# Substitutions in a minibinder against an Ideonella PilZ domain-containing protein

The target is a PilZ domain-containing protein from Ideonella.

Target sequence: MFAASFNNRRILKSVATVTIGEQSVEVHALEVDPSGIALIATFNPPVGTEMEVAFALVRAGRPAVALRLRTRVTHAILSRTYNGFRLNCSFIDPDPASLRALQQFMH

Starting binder sequence: SVKKDLKLLKKEFEKNKKFHKKLDKKTKRLIGNSIKNAFKDFIKSYFPEEEHMKEIEELVSKYPVEKWEDLEKLNKKFIELVKKLAQ

This is the structural model for those sequences.
Amino acid sequence: MFAASFNNRRILKSVATVTIGEQSVEVHALEVDPSGIALIATFNPPVGTEMEVAFALVRAGRPAVALRLRTRVTHAILSRTYNGFRLNCSFIDPDPASLRALQQFMH
Amino acid sequence: SVKKDLKLLKKEFEKNKKFHKKLDKKTKRLIGNSIKNAFKDFIKSYFPEEEHMKEIEELVSKYPVEKWEDLEKLNKKFIELVKKLAQ
Repeated sequence: MFAASFNNRRILKSVATVTIGEQSVEVHALEVDPSGIALIATFNPPVGTEMEVAFALVRAGRPAVALRLRTRVTHAILSRTYNGFRLNCSFIDPDPASLRALQQFMH
Repeated sequence: SVKKDLKLLKKEFEKNKKFHKKLDKKTKRLIGNSIKNAFKDFIKSYFPEEEHMKEIEELVSKYPVEKWEDLEKLNKKFIELVKKLAQ
């Protein structure tokens, strides 16, 4: 049994960017909540891999909020549903402003 | 199924070709090691016996990850292994 469904997650429809060293790779952002983000990638990093993820919180009637947060991969699995590797990534020590933006996005 | 998941894994492998060539050495190693991890996870999911896990560990250890050509050779050998084990 991989990744349990997390209550209160919001679906994203955006490209996210994973930064590894000074290089960036595009992935798809699937869902987010204040504790983490789910991504669809073409690669399957080992659990525990740390990556910086840049993504946008977009909601009708509100300005887009760009976030750039350190994450740790907690689960990765090949997914036929999403045609790629589904990665669950937890946020590492998100700054208070980013955490507030995530919490506001959930409402 | 083994066959459907193998087809998807092959498709994702090919998608990595374009950006792997453009990446610096550190990032090439992360992507290449991720490809090896995906192959090991595939075997663990479908053929988890200790002898098969030893086979895939040995196979991935033979190939460096900085050149895409070596990853292509590994991919070919991986597909051959899966077809053998699925018989």

All structures and outcomes below are computed predictions, and none has been measured in an experiment.

## Trial 1: Phe19→Leu

Phe19, in the binder's first helix, rests against target Val25. With leucine here, predicted binding is improved, and the substitution enters the parent sequence, the best design so far on which each trial builds. Leu19 keeps Val25 and also reaches target Phe43, so a smaller hydrophobic side chain may fit between them better than the ring. A close approach between the positive charges of binder Lys4 and target Arg80 also disappears.

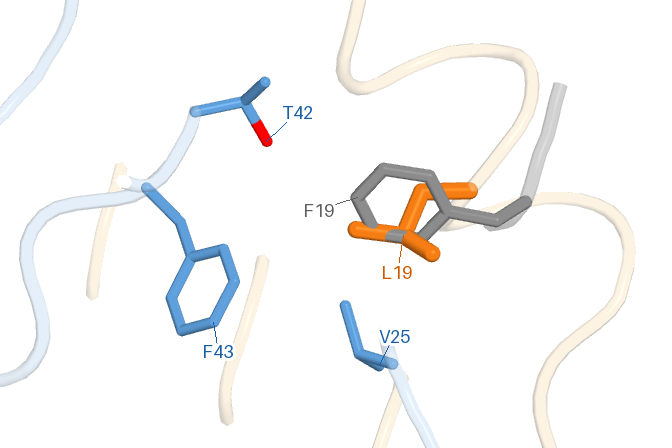
Phe19→Leu, with the old side chain in gray, the new one in orange, and target Val25, Thr42 and Phe43 in blue. Only one of the repeated predictions is pictured each time, with dashes for its possible hydrogen bonds; some don't hold up in repeat predictions, and the text doesn't count them.

## Trial 2: Leu8→Asp

Binder Leu8, also in helix 1, lies against target Leu78, Arg80 and Asn83. The aspartate variant comes out far behind in the prediction and is dropped. It cannot be placed reliably on the target, so its contacts are unknown. Despite the nearby arginine, a short, charged side chain probably cannot replace leucine's nonpolar surface.

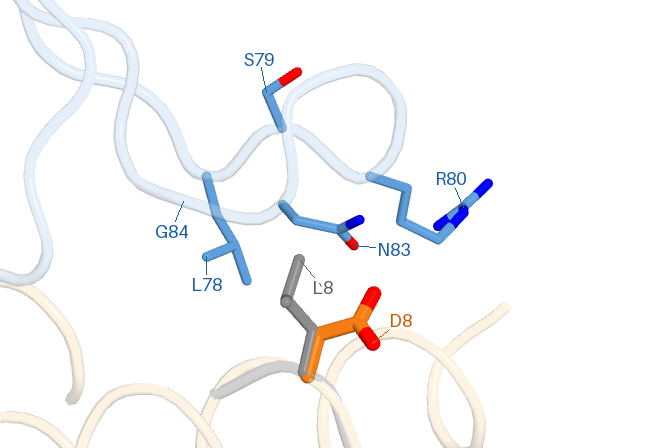
Leu8→Asp laid onto the parent's pose, beside target Leu78, Arg80 and Asn83.

## Trial 3: Glu12→Leu

Glu12 in binder helix 1 sits against target Gly84 and Phe85. Leucine is expected to enhance affinity greatly, and it joins the parent sequence. Leu12 retains both neighbours and adds target Thr42. The glutamate has no salt bridge to the target to repay the cost of shedding water, so a nonpolar side chain likely suits this aromatic patch much better.

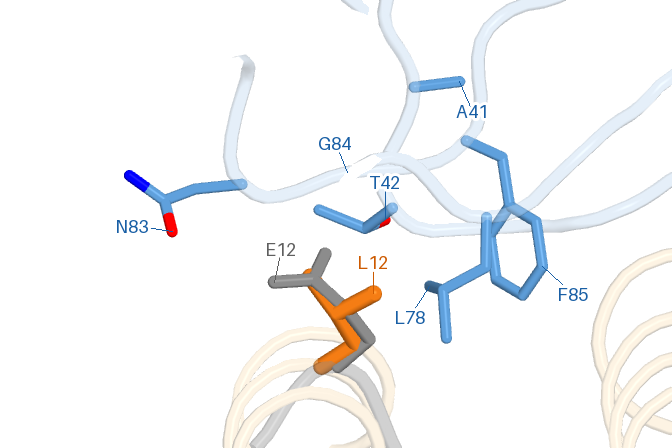
Glu12→Leu among target residues including Thr42, Gly84 and Phe85.

## Trial 4: Asp24→Leu

Asp24, in the loop after binder helix 1, touches target Gln23 and hydrogen-bonds to it through the binder backbone. Predicted binding is unchanged with leucine, so Asp24 stays. Both interactions survive, as makes sense for a bond that does not use the side chain, although binder Thr27 loses touch with Gln23.

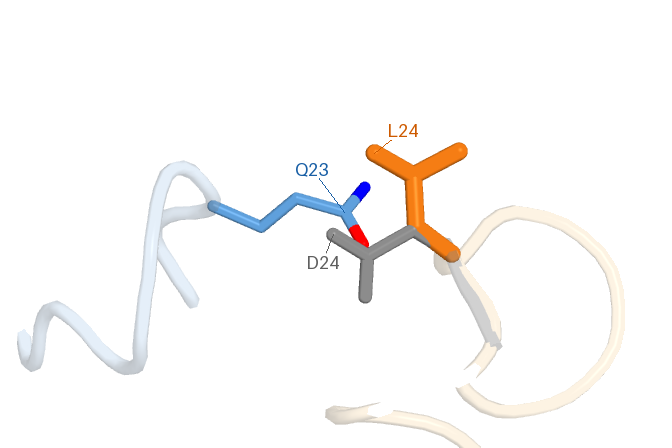
Asp24→Leu next to target Gln23.

## Trial 5: Leu8→Ser and Asp41→Thr

Binder Leu8 meets target Leu78, Arg80 and Asn83, while Asp41 in binder helix 2 hydrogen-bonds to target Asn44. With both replaced, the modelled interaction gets much weaker, and neither substitution is kept. Ser8 holds on to Leu78 alone, and Thr41 merely grazes Asn44. Lost packing at position 8 would agree with trial 2, but the missing hydrogen bond may contribute too.

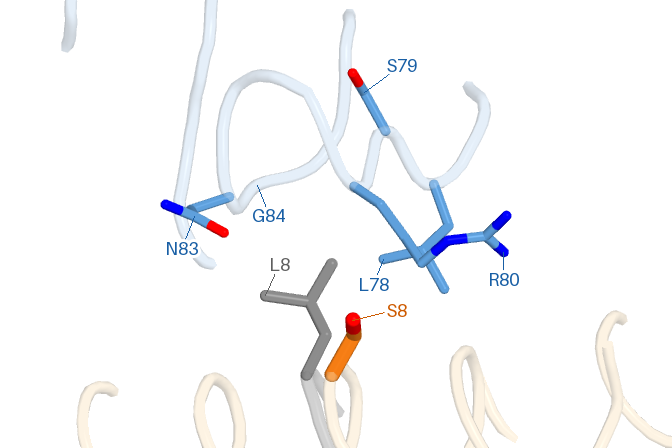
Leu8→Ser with target Leu78, Arg80 and Asn83.

## Trial 6: Asn16→His

Asn16 in binder helix 1 hydrogen-bonds to both the backbone and the side chain of target Thr42. Histidine is predicted to be very harmful and is not retained. It keeps the backbone bond and touches target Phe43, but loses the side-chain bond. Binder Lys15 parts from Thr42, binder Leu19 and Leu23 leave target Val25, and binder Thr27 gains contact with target Ile20. The rigid ring may shift how the helix sits.

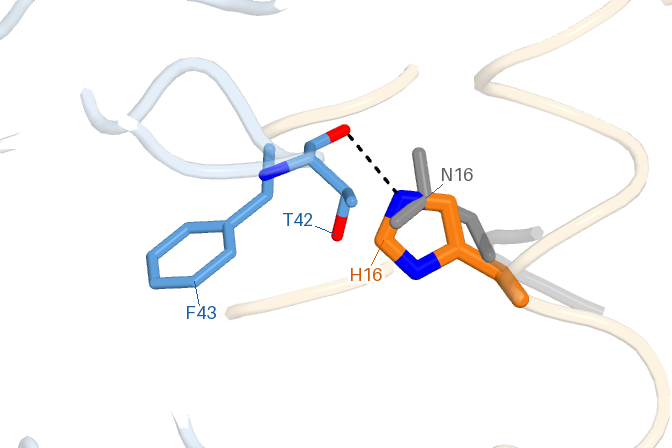
Asn16→His beside target Thr42 and Phe43.

## Trial 7: Ser1→Thr and Leu19→Ala

Ser1, at the binder's N terminus, only brushes target Arg80, and binder Leu19 leans on target Val25. Predicted binding is sharply reduced for the pair, leaving the parent sequence as it is. Thr1 is as peripheral as the serine, whereas Ala19 has no lasting target contact and binder Leu23 also loses Val25. Alanine's short reach is the likelier cause, though the two substitutions are not tested separately.

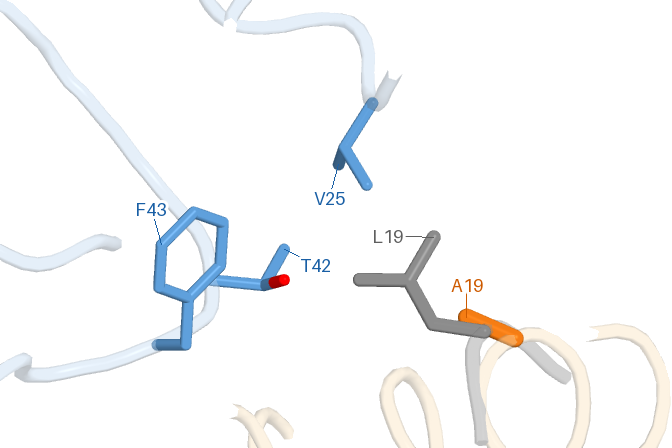
Leu19→Ala with target Val25, Thr42 and Phe43.

## Trial 8: Leu9→Val and Leu12→Val

In binder helix 1, Leu9 contacts target Leu78 and Phe85, and Leu12 covers target Thr42, Gly84 and Phe85. Two valines are expected to reduce affinity greatly, so both leucines remain. Val9 loses Phe85 and hardly reaches Leu78, while Val12 loses Gly84. Valine is shorter and less suited to helices, which suggests that hydrophobicity alone is not enough at one or both positions.

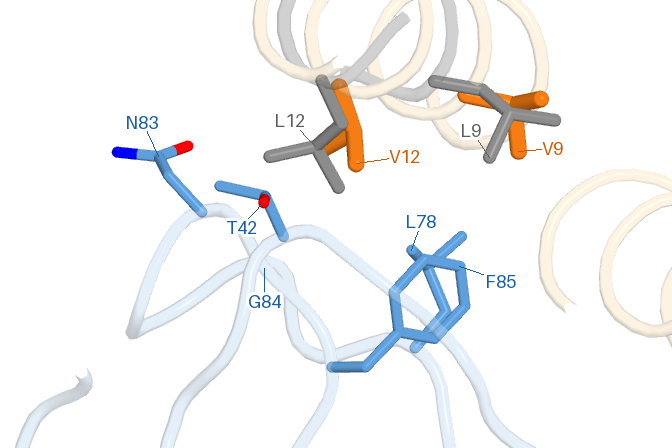
Leu9→Val and Leu12→Val facing target Thr42, Leu78, Gly84 and Phe85.

## Trial 9: His52→Lys

His52 lies in binder helix 3 and has no consistent contact with the target. Lysine is predicted to be harmless, but brings no gain and is not carried forward. It does not engage the target either, which probably explains the result.

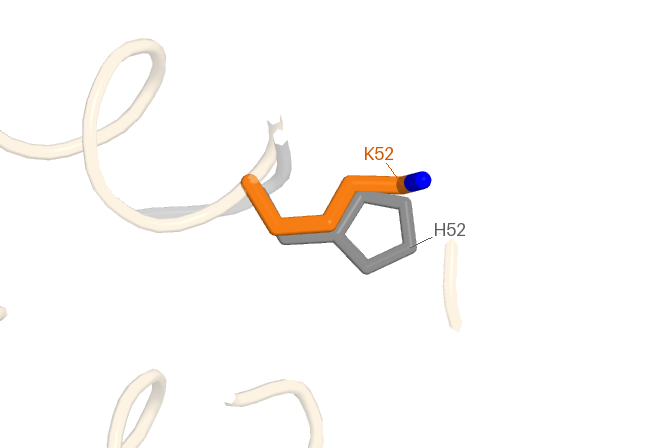
His52→Lys, with no target residue near enough to draw.

## Trial 10: Leu8→Met

Methionine takes the place of binder Leu8 against target Leu78, Arg80 and Asn83. The variant comes out behind in the prediction, and leucine stays. Met8 keeps these neighbours and adds target Ser79, while binder Lys4 loses contact with Arg80. Touching more residues need not mean fitting better: leucine's compact, branched shape may suit the site more than a long, flexible chain.

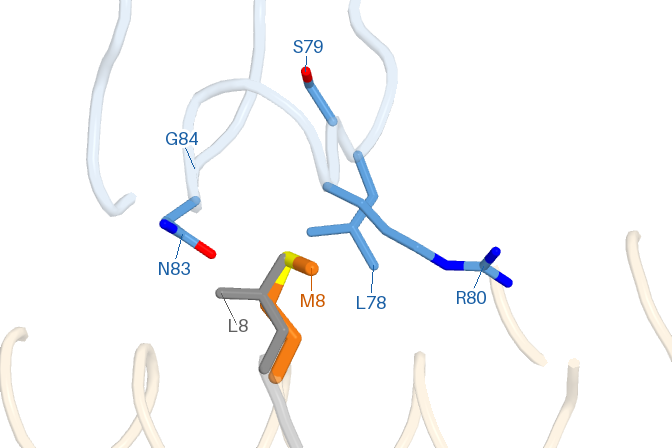
Leu8→Met near target Leu78, Ser79, Arg80 and Asn83.

## Trial 11: Leu30→Arg

Leu30 in binder helix 2 touches target Ile20. With arginine, the modelled interaction stays about as strong, and the parent sequence keeps leucine. Arg30 still meets Ile20, plausibly through its hydrocarbon stem with the charge left in water. Binder Leu23 and Ser34 lose target Val25 and Phe43, respectively, at no evident cost.

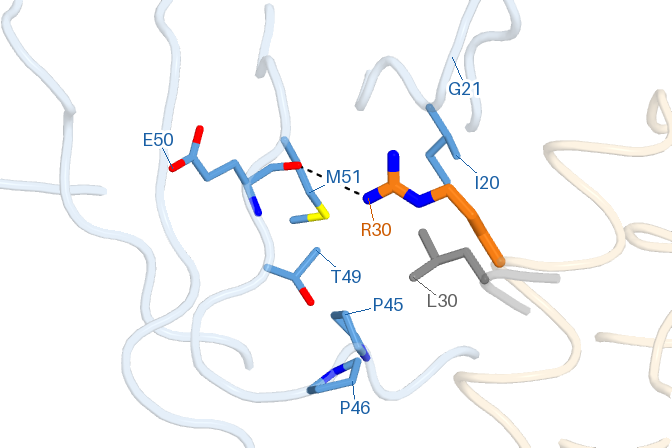
Leu30→Arg with target Ile20, Pro45 and Met51.

## Trial 12: Asn37→Asp

Asn37 in binder helix 2 hydrogen-bonds to the backbone of target Asn44. Aspartate comes out level in the prediction and is not adopted. Asp37 only skims Asn44, and binder Leu9, Leu23 and Ser34 lose target Phe85, Val25 and Phe43, respectively. The contacts do not explain why these losses cost so little.

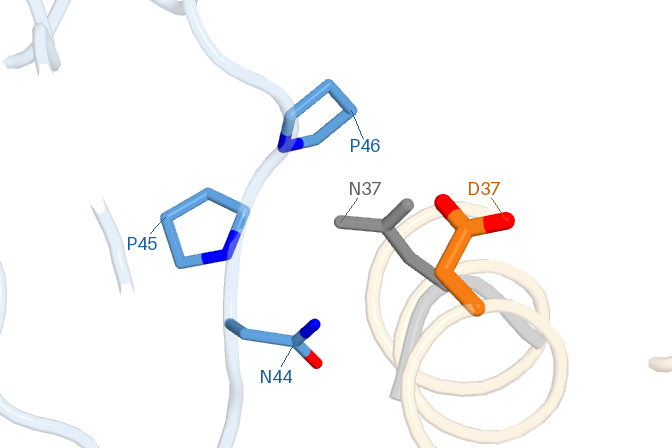
Asn37→Asp beside target Asn44, Pro45 and Pro46.

## Trial 13: Leu12→Asn and Leu19→Met

Binder Leu12 lies over target Thr42, Gly84 and Phe85, and binder Leu19 adjoins target Val25. This pair of substitutions falls far behind in the prediction and is discarded. Asn12 trades its packing for a hydrogen bond to the backbone of target Asn83, while Met19 touches Val25 and target Phe43. Elsewhere, binder Thr27 gains a bond to target Ile20 and binder Lys4 leaves target Arg80. A penalty for polarity at position 12 would match trial 3, but Met19 may share the blame.

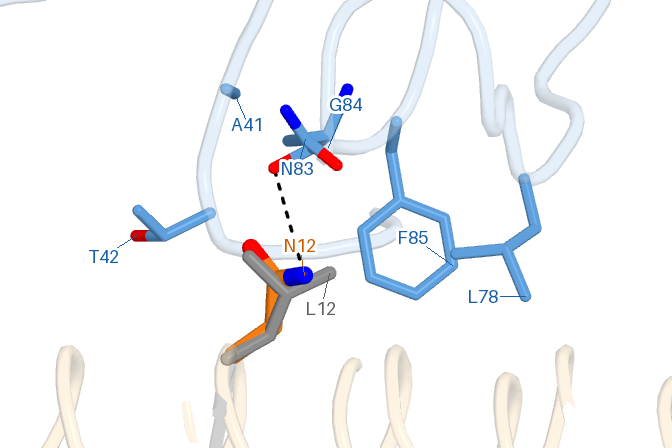
Leu12→Asn among target Thr42, Asn83, Gly84 and Phe85.

## Trial 14: Thr27→Gly and Leu30→Phe

In binder helix 2, Thr27 touches target Gln23 and Leu30 touches target Ile20. Together the substitutions are predicted to be helpful, and both enter the parent sequence. Phe30 keeps Ile20 and extends to target Phe43, Pro45 and Met51, while Gly27 makes only glancing contact with Ile20 and Gly21.

New hydrogen bonds link binder Lys22, Asp24 and Asn37 to target Gln23, Glu22 and Asn44, respectively, though Asp24 no longer rests against Gln23. The ring probably covers the hydrophobic patch more fully, and glycine may let the loop settle, but their contributions cannot be separated.

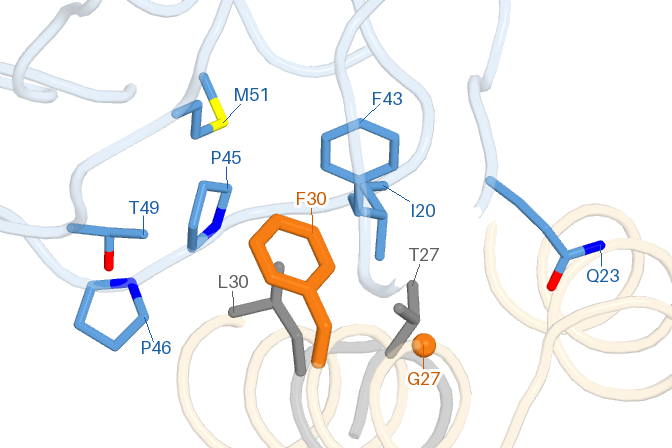
Thr27→Gly and Leu30→Phe with target Ile20, Gln23, Phe43, Pro45 and Met51.

## Trial 15: Ala38→Trp

Ala38 in binder helix 2 abuts target Phe85. Tryptophan makes the modelled interaction weaker and is left out. Trp38 touches Phe85 and target Asn44, but binder Ser34 loses target Phe43 and binder Asn37 loses a hydrogen bond to Asn44. The bulky ring may crowd this part of the interface.

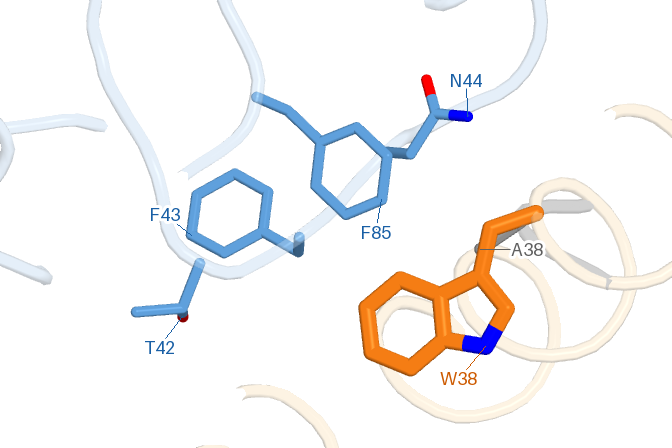
Ala38→Trp near target Phe43, Asn44 and Phe85.

## Trial 16: Ser45→Phe

Ser45, farther along binder helix 2, makes no persistent target contact. Phenylalanine leaves predicted binding unchanged, so serine stays. The ring finds no partner, presumably because it lies outside the interface.

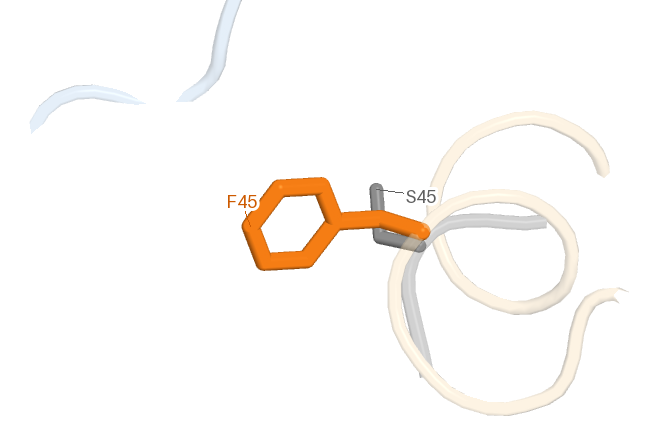
Ser45→Phe, with no target residue within drawing distance.

## Trial 17: Asn16→Ile and Ala38→Ser

Binder Asn16 hydrogen-bonds to target Thr42, and binder Ala38 sits by target Phe85. The combination is expected to leave affinity about the same and is not carried forward. Ile16 gives up the hydrogen bonds but nestles against Thr42 and target Phe43, and Ser38 keeps Phe85. Binder Phe30 gains target Thr49, while binder Lys15 loses Thr42 and binder Asn37 loses a bond to target Asn44. Nonpolar packing may replace the bonds at position 16 in a way histidine cannot, although the two substitutions could also offset each other.

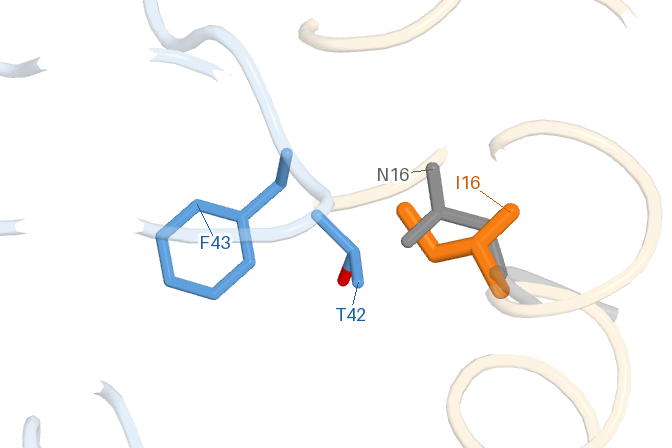
Asn16→Ile beside target Thr42 and Phe43.

## The design with Glu12→Leu, Phe19→Leu, Thr27→Gly and Leu30→Phe

The best design of the series is the one from trial 14. It comes out far ahead of the start in the prediction, and its interface is modelled with confidence.

Final binder sequence: SVKKDLKLLKKLFEKNKKLHKKLDKKGKRFIGNSIKNAFKDFIKSYFPEEEHMKEIEELVSKYPVEKWEDLEKLNKKFIELVKKLAQ

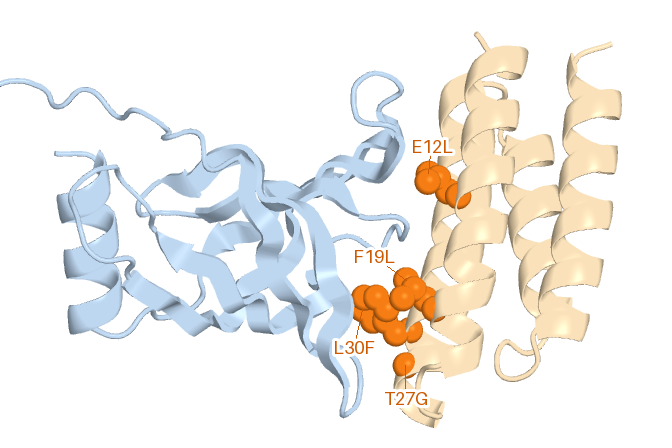
The whole final complex, with the target in pale blue, the binder in pale orange and the side chains that differ from the start as orange spheres.

## What this target wants from a binder

The predictions favor a stripe of leucines along binder helix 1: Leu8 against target Leu78, Arg80 and Asn83, Leu9 and Leu12 around target Phe85, and Leu19 against target Val25 and Phe43. Single substitutions support positions 8, 12 and 19, while position 9 is tested only in a pair. On helix 2, they favor Phe30 over the target's Ile20, Phe43, Pro45 and Met51 patch, in combination with Gly27, and a small residue at position 38.

Binder Asn16 supplies hydrogen bonds to target Thr42, and binder Asn37 and Asp41 to target Asn44, though variants lacking those at 16 or 37 can hold level. The substitutions tried at binder positions 24, 45 and 52 make little predicted difference.

The predictions argue against shortening the helix 1 leucines or making them polar or charged, and against methionine at 8, histidine at 16 and tryptophan at 38.